Target, an ECF RNA polymerase sigma-E factor from Myxococcota: MSDAQLLRAWADGDKRAGEQLFERHFEAIARFFRNKLPADTQHEDLIQQTFLGCVEARDRFRGDSSFRSFLYAIAHNQLAKHWRSRSRDRVDLKSVSAFDLDPSPSAALARDQDQHQLLLALRRIPLDSQVALELHYWEAMTAAEIGEVLGVPLGTAKTRLRRAKQLLEAELRALDGGLRVEPTGTRLDTWARELKDALFEDPT

Starting binder, a nanobody (VHH): QLQLVESGGGLVQAGGSMRLSCAASRNVRFYTMGWHRQAPGKQRELVAKILRGYPYYADSVKGRFTISRDNTKNTVYLQMNSLKVEDTAVYYCAAADFLQGTTYWGQGTQVTVSS

In silico complex, binder last:
């Protein structure tokens, strides 16, 4: 069954359809939250609220975008809501980074120094830029799909991806003591994709 | 009907360690598994919970307790280190199915920490 069919069945009371959607998408949603939240956060609550939120918002899912884009849009809303609830100030994910909001060292463990520096750099760009790059590199999402997640037109999504990559490159240069070779477009793309495997290796 | 059976409780001196186990009667991969405790005269409180590989701990136990699960045995564990007298309580295993809104509870196991 397709994700759209499972969502419909779940909303109509078929609990096994909800279990199948959860099984299919759990790891991707867990990855979405991994490097963008404070260390003391109840990550499982945000994951659960994301899946429950897709049932609650099912009437907005019209099938003109992928289920994955719809689900990540809900996860993005949960991310924004979480950070706003922790701050007295207005939080704009287009302009503030996870590091700006919580400068505590990342608990994420990388296997080598280059991966560690890439994680640090990702946390230092605006949260919406971090979301766009991680969805692009780790989830192979298109600019159109990322536009759906961020609630912006395709052209805006393309511009934001280009600028997000420039911001990431600038942060990596600012951390230059950690990189052996300055990243190029192809090398950065490969390296960012390889970081997914290093972060999300299943522990025994 | 899901059944949860706790084991591993007992008497331990302050500063000691203890490991609780909770065996589920069937697969719980979609459940948030957890431990709650109830001291005499107090309300039941969350100690720790885990969804797949993502744990959460109450502030009072963070750094001292570790929750884990063994999917091959449908079992969840609570490793309790650096125990304090205030950790004395009946510890209950819980399995929460957030998709159905149902929580199942074990019968509880007594943990007593002596000074």
């Amino acid at each position: 069954m397709s994700d759209a069919q499972l969502l419909r069945a779940w909303a109509d009371g078929d609990k096994r359809a909800g279990e199948q959607l959860f099984e299919r998408h759990f790891e991707a949603i867990a990855r979405f939250f991994r490097n963008k939240l404070p260390a003391d956060t109840q990550h499982e609550d945000l994951i659960q609220q994301t899946f429950l939120g897709c049932v609650e918002a099912r009437d907005r899912f019209r099938g003109d975008s992928s289920f994955r884009s719809f689900l990540y849009a809900i996860a993005h809303n949960q991310l924004a809501k979480h950070w706003r609830s922790r701050s007295r100030d207005r939080v704009d994910l287009k302009s503030v980074s996870a590091f700006d909001l919580d400068p505590s060292p990342s608990a994420a463990l990388a296997r080598d120094q280059d991966q560690h520096q890439l994680l640090l750099a990702l946390r230092r760009i605006p949260l919406d830029s971090q979301v766009a790059l991680e969805l692009h590199y780790w989830e192979a999402m298109t600019a159109a799909e990322i536009g759906e997640v961020l609630g912006v037109p395709l052209g805006t999504a393309k511009t934001r991806l280009r600028r997000a990559k420039q911001l990431l490159e600038a942060e990596l240069r600012a951390l230059d003591g950690g990189l052996r070779v300055e990243p190029t477009g192809t090398r950065l793309d490969t390296w960012a994709r390889e970081l997914k495997d290093a972060l999300f290796e299943d522990p025994t | 009907q899901l059944q949860l059976v706790e084991s591993g409780g007992g008497l331990v001196q302050a500063g000691g360690s203890m490991r609780l186990s909770c065996a589920a009667s069937r697969n719980v991969r979609f459940y948030t598994m957890g431990w709650h405790r109830q001291a005499p005269g107090k309300q039941r409180e969350l100690v720790a919970k885990i969804l797949r590989g993502y744990p959460y701990y109450a502030d009072s136990v963070k750094g001292r307790f570790t929750i884990s699960r063994d999917n091959t045995k449908n079992t969840v564990y609570l490793q309790m280190n650096s125990l304090k007298v205030e950790d004395t309580a009946v510890y209950y295993c819980a399995a929460a199915d957030f998709l159905q809104g149902t929580t199942y509870w074990g019968q509880g196991t007594q943990v007593t920490v002596s000074s």

The site is mostly helical. Its nonpolar residues, including F22 and F26, lie between two acidic groups, E19/E23/E27 and E44/D45, with Q42 on an adjoining loop. All three of the nanobody's CDR loops make contact with the target.

All structures and binding effects here are computational predictions, and none comes from experiment. Numbering is sequential along each chain and follows no antibody scheme. Each step is made on the current lead, initially the starting design, and compared with it.

## Step 1: R52→L

The predicted effect of R52→L, in CDR2, on affinity is strongly detrimental. Binder R52 forms salt bridges with target E23 and E27 and lies against F26, whereas the variant cannot be placed reliably. Leucine could offer nonpolar contact to the ring, but has no charge to pair with either acid.

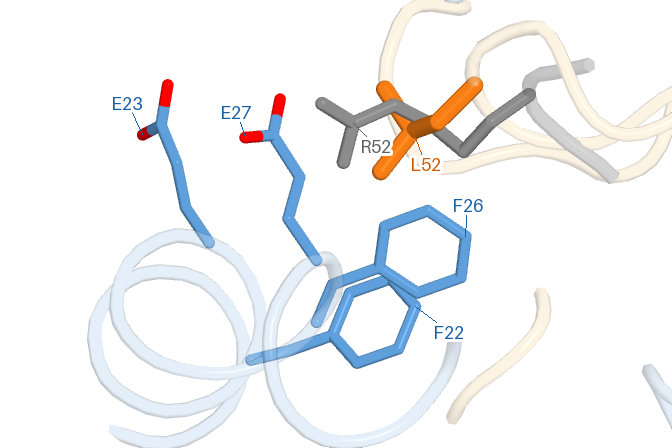
R52→L, with the old side chain in gray, the new one in orange, and target F22, E23, F26 and E27 in blue. In every panel, a dashed line is a polar contact in that particular model; the text follows the consensus of the predictions, so the two can differ.

## Step 2: R52→E

The R52→E variant's predicted engagement with the target fades. No clear binding position emerges, plausibly because glutamate faces the like charges of target E23 and E27. Charge alone does not explain why the loss is smaller than with leucine.

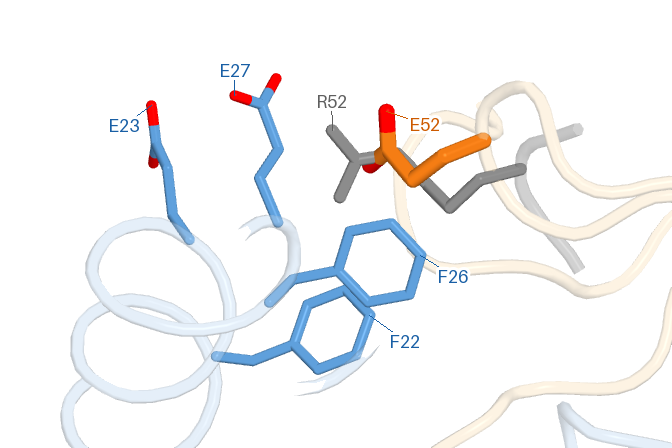
R52→E beside target F22, E23, F26 and E27.

## Step 3: R29→L/Y54→G

Modelled binding strength for R29→L/Y54→G seems far lower than for the current lead. In CDR1, R29 pairs with target E23, while in CDR2, Y54 covers target F26 and A30. Removing the charge and the ring together leaves the placement uncertain, and either loss could be responsible.

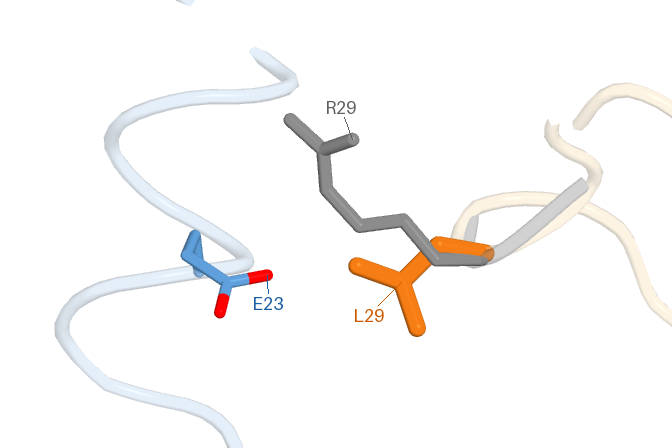
R29→L near target E23, with the variant laid onto the earlier design's pose.

## Step 4: F30→V/F98→E

The expected effect of F30→V/F98→E on affinity is detrimental. F30 in CDR1 rests on target E19, F22 and E23, and F98 in CDR3 on target F22, Q48 and L52. The variant has no dependable pose. Shrinking one side chain and charging the other probably weakens packing around target F22, though their shares cannot be separated.

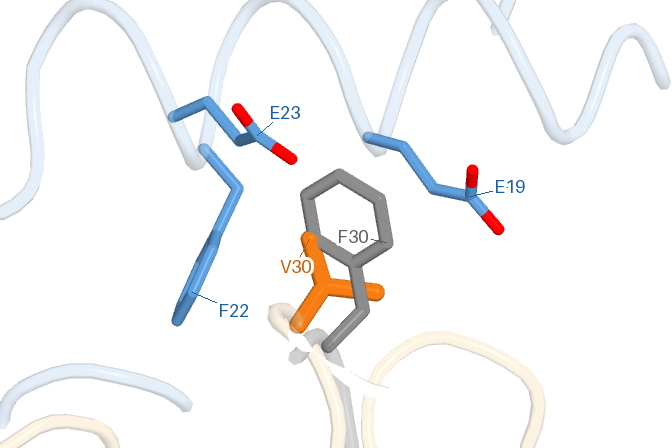
F30→V beside target E19, F22 and E23.

## Step 5: L51→Y

With L51→Y, in CDR2, engagement with the target is predicted to weaken. Binder L51 sits centrally among target F22, F26, E44 and Q48. Tyrosine yields no well-defined complex, suggesting that its longer, rigid side chain fits this space poorly.

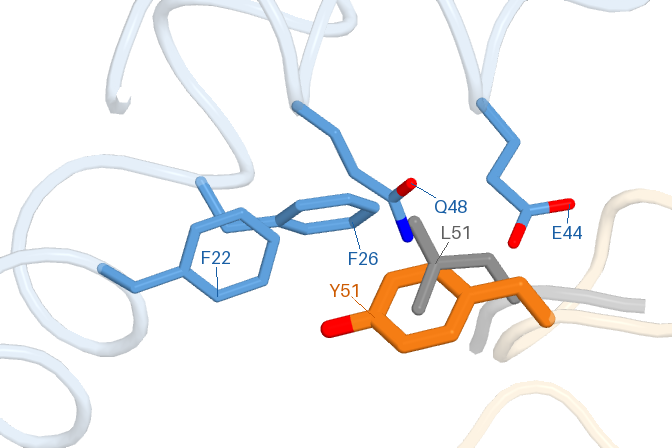
L51→Y among target F22, F26, E44 and Q48.

## Step 6: Y56→N/F98→L

Computed binding strength for Y56→N/F98→L seems higher than for the current lead. In CDR2, N56 keeps tyrosine's hydrogen bond and packing with target Q42 and adds both with E44, a natural partner for an amide donor. In CDR3, L98 still meets target F22 and Q48 but trades L52 for F51.

The surrounding contacts also shift. Binder L51 exchanges target F22 for I47, binder L99 gains target K15 and G18, and binder K49 loses its hydrogen bond to target Q42. The smaller side chains may let the loops seat better, although this step cannot credit either alone. Both edits are carried forward.

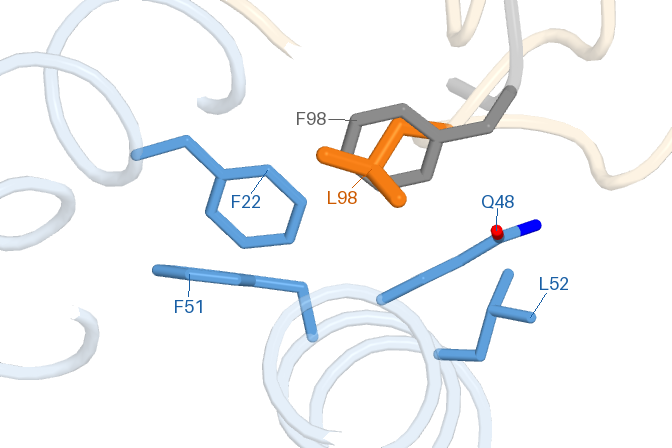
F98→L beside target F22, Q48, F51 and L52.

## Step 7: R52→K

No appreciable effect on affinity is expected from R52→K. Lysine keeps the salt bridge to target E23 and the contact with F26, but gives up the bridge to E27. A positive charge on a long side chain appears to be enough. The current lead retains arginine.

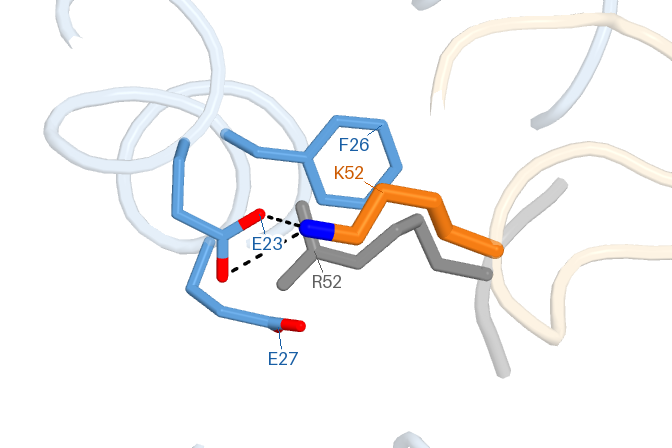
R52→K beside target E23, F26 and E27.

## Step 8: I50→Y/G53→Y

The I50→Y/G53→Y variant's modelled engagement fades sharply. Within CDR2, I50 has no consistent target contact and G53 only grazes target P203 and T204, so lost contacts do not explain the result. The variant's position is unresolved. Added bulk, or the loss of glycine's backbone freedom, may distort the loop that presents binder L51 and R52.

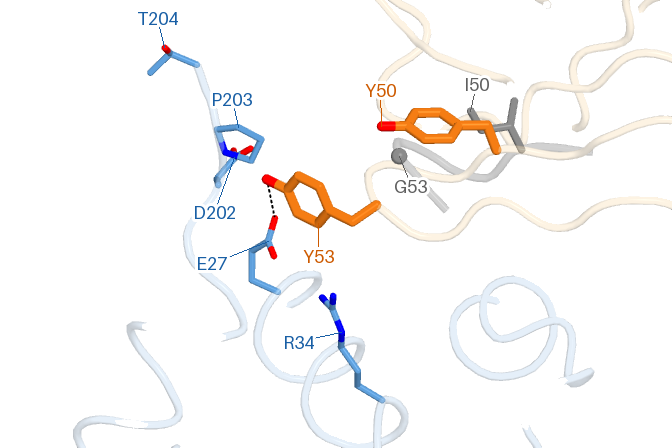
I50→Y/G53→Y with target E27, R34, D202, P203 and T204.

## Step 9: R29→Y/F30→V

Predicted binding strength for R29→Y/F30→V is lower than for the current lead. Binder Y29 touches target E23 but cannot replace the salt bridge, while V30 keeps the same partners as phenylalanine. Two other bridges disappear, from binder R52 to target E23 and from binder D97 to target K15. A like-charge approach between binder R26 and target K15 also goes. Poorer charge pairing overall is a plausible cause, but valine's smaller surface may contribute.

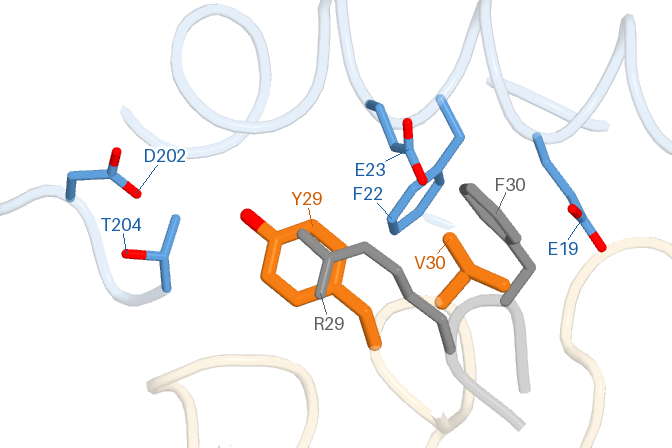
R29→Y/F30→V with target E19, F22, E23, D202 and T204.

## Step 10: L51→N

The computed effect of L51→N on affinity is strongly detrimental. In the current lead, L51 nestles against target F26, E44, I47 and Q48, and the variant finds no convincing fit. Asparagine is close to leucine in size but polar, which suggests that this position needs hydrophobic character.

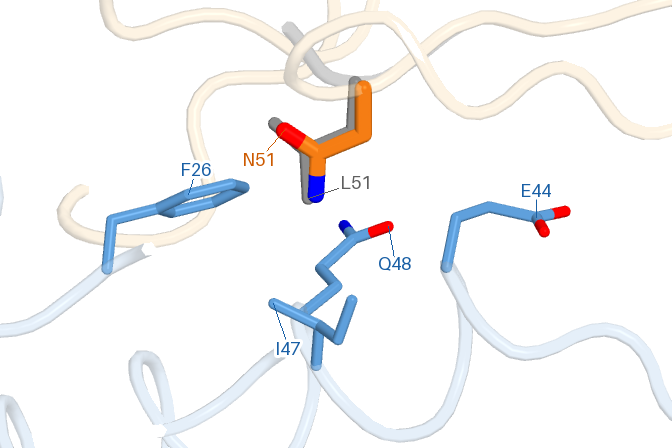
L51→N among target F26, E44, I47 and Q48, with the variant laid onto the earlier design's pose.

## Step 11: Y54→W

With Y54→W, engagement is expected to fall steeply. In the current lead, Y54 lies against target F26, A30 and I47 and hydrogen-bonds to E27. Tryptophan keeps only A30 and meets target R34 and P203 instead. Binder L51 loses target I47 and Q48, and the hydrogen bond to target Q42 passes from binder N56 to K49. The larger ring seems to leave tyrosine's niche and unsettle the rest of CDR2.

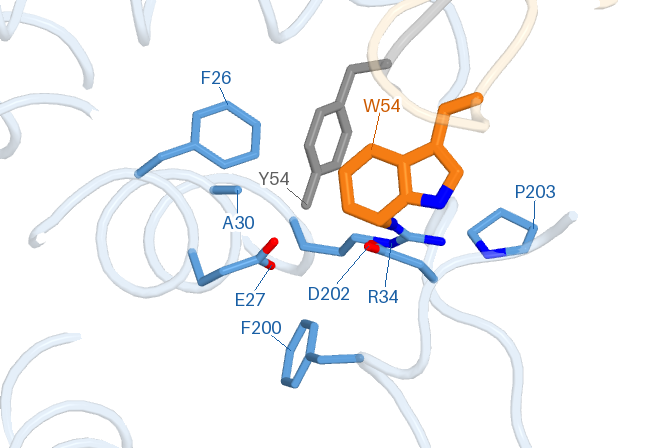
Y54→W with target F26, E27, A30, R34 and P203.

## Step 12: L98→F

Modelled binding strength for L98→F seems lower than for the current lead. Phenylalanine keeps target F22, Q48 and F51 and adds L52. However, binder L51 moves from target I47 back to F22, and binder L99 loses target K15. This reversal isolates position 98 and favors leucine when N56 is present, perhaps because the ring gains its extra contact at its neighbors' expense.

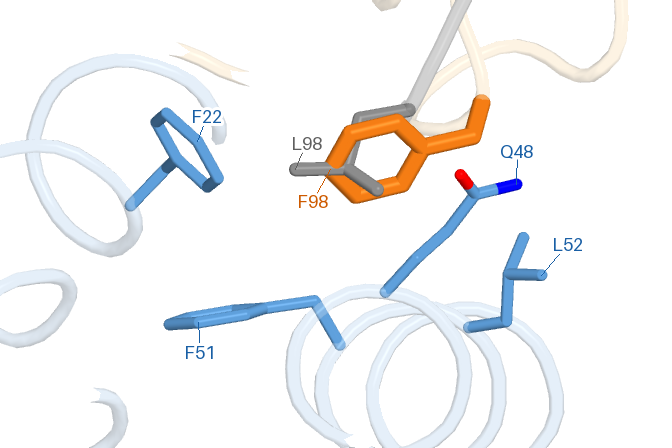
L98→F beside target F22, Q48, F51 and L52.

## Step 13: L51→G/G101→K

The predicted effect of L51→G/G101→K on affinity is severely detrimental. Glycine removes the side chain that fits among target F26, E44, I47 and Q48, while lysine adds bulk and charge where CDR3 only brushes target L52. No trustworthy pose results. Emptying position 51 is a likely cause, but is not isolated here.

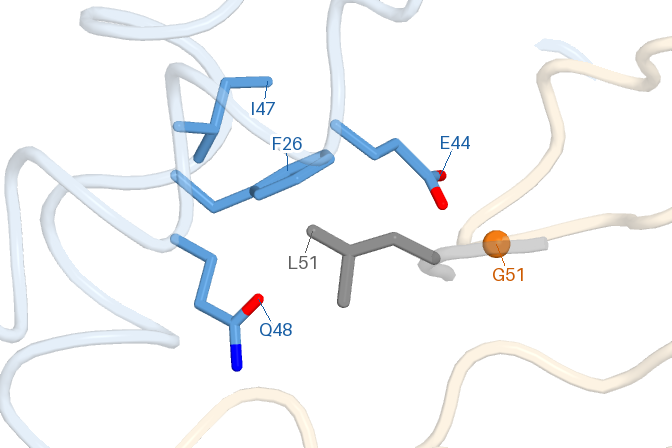
L51→G among target F26, E44, I47 and Q48.

## Step 14: L51→W

The L51→W variant's computed engagement drops sharply. Leucine's seat between target F26, E44, I47 and Q48 gives way to an uncertain placement. Together with the tyrosine and asparagine results, this suggests a nonpolar space with limited room.

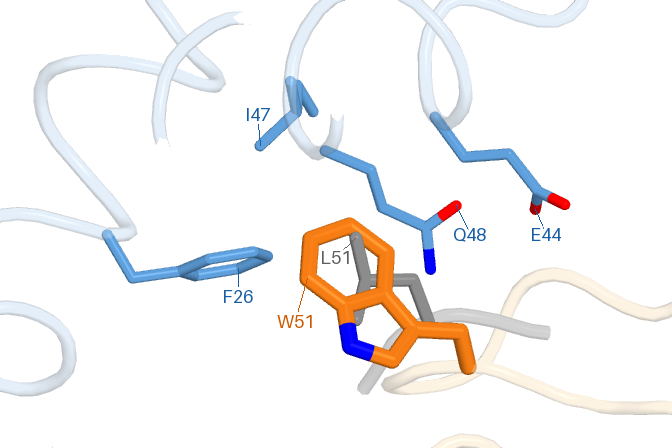
L51→W among target F26, E44, I47 and Q48.

## Step 15: L98→K

Expected binding strength for L98→K is far lower than for the current lead. Leucine contacts target F22, Q48 and F51, whereas the lysine variant has no settled orientation. Burying a charge beside aromatic rings probably costs more than the site's acids can repay.

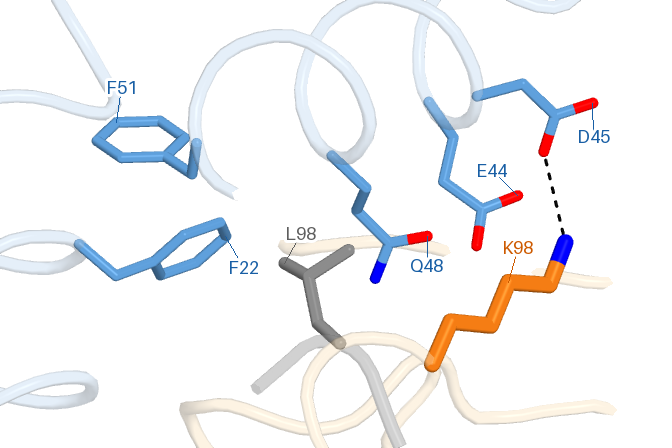
L98→K with target F22, E44, D45, Q48 and F51.

## Step 16: Q100→S

The predicted effect of Q100→S, in CDR3, on affinity is beneficial. Glutamine only skims target K15 and serine makes no lasting contact, so the contacts do not explain the gain. The edit is carried forward.

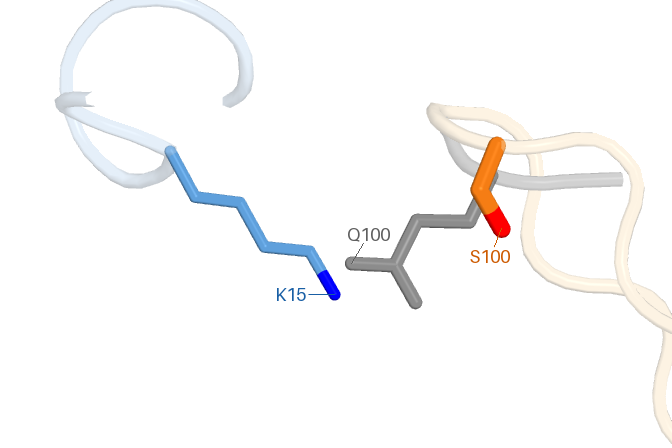
Q100→S near target K15.

## The resulting design

The best design carries Y56→N/F98→L/Q100→S. It is predicted to bind far better than the starting nanobody, with moderate confidence in the modelled interface.

Final sequence: QLQLVESGGGLVQAGGSMRLSCAASRNVRFYTMGWHRQAPGKQRELVAKILRGYPNYADSVKGRFTISRDNTKNTVYLQMNSLKVEDTAVYYCAAADLLSGTTYWGQGTQVTVSS

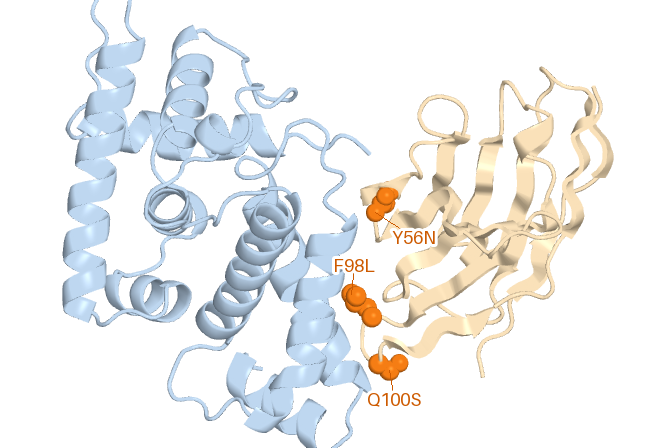
The final complex, with the target in pale blue, the binder in pale orange and the side chains changed from the start as orange spheres.

## What this target wants

The predictions favor a core of medium-sized nonpolar side chains. Binder L51 fits against target F26 and I47, L98 against target F22 and F51, and L99 across target W10, K15, G18, E19 and F22. Tyrosine at binder position 54 extends this core over target F26, A30 and I47.

Around the core, they favor charged and polar partners. Binder R29 and R52 pair with target E23, and lysine serves about equally well at 52. Binder K49 pairs with target E44 and D45, and binder D97 with target K15, although these two, like L99, are untested by edits. Binder N56 hydrogen-bonds to target Q42, E44 and D45 in the final model, but its separate benefit is unknown. Serine is preferred to glutamine at 100.

The predictions argue against losing the positive charge at 52, placing an aromatic or polar residue at 51, using phenylalanine or a charge at 98, enlarging 54 to tryptophan, or adding bulk at 50 and 53 together.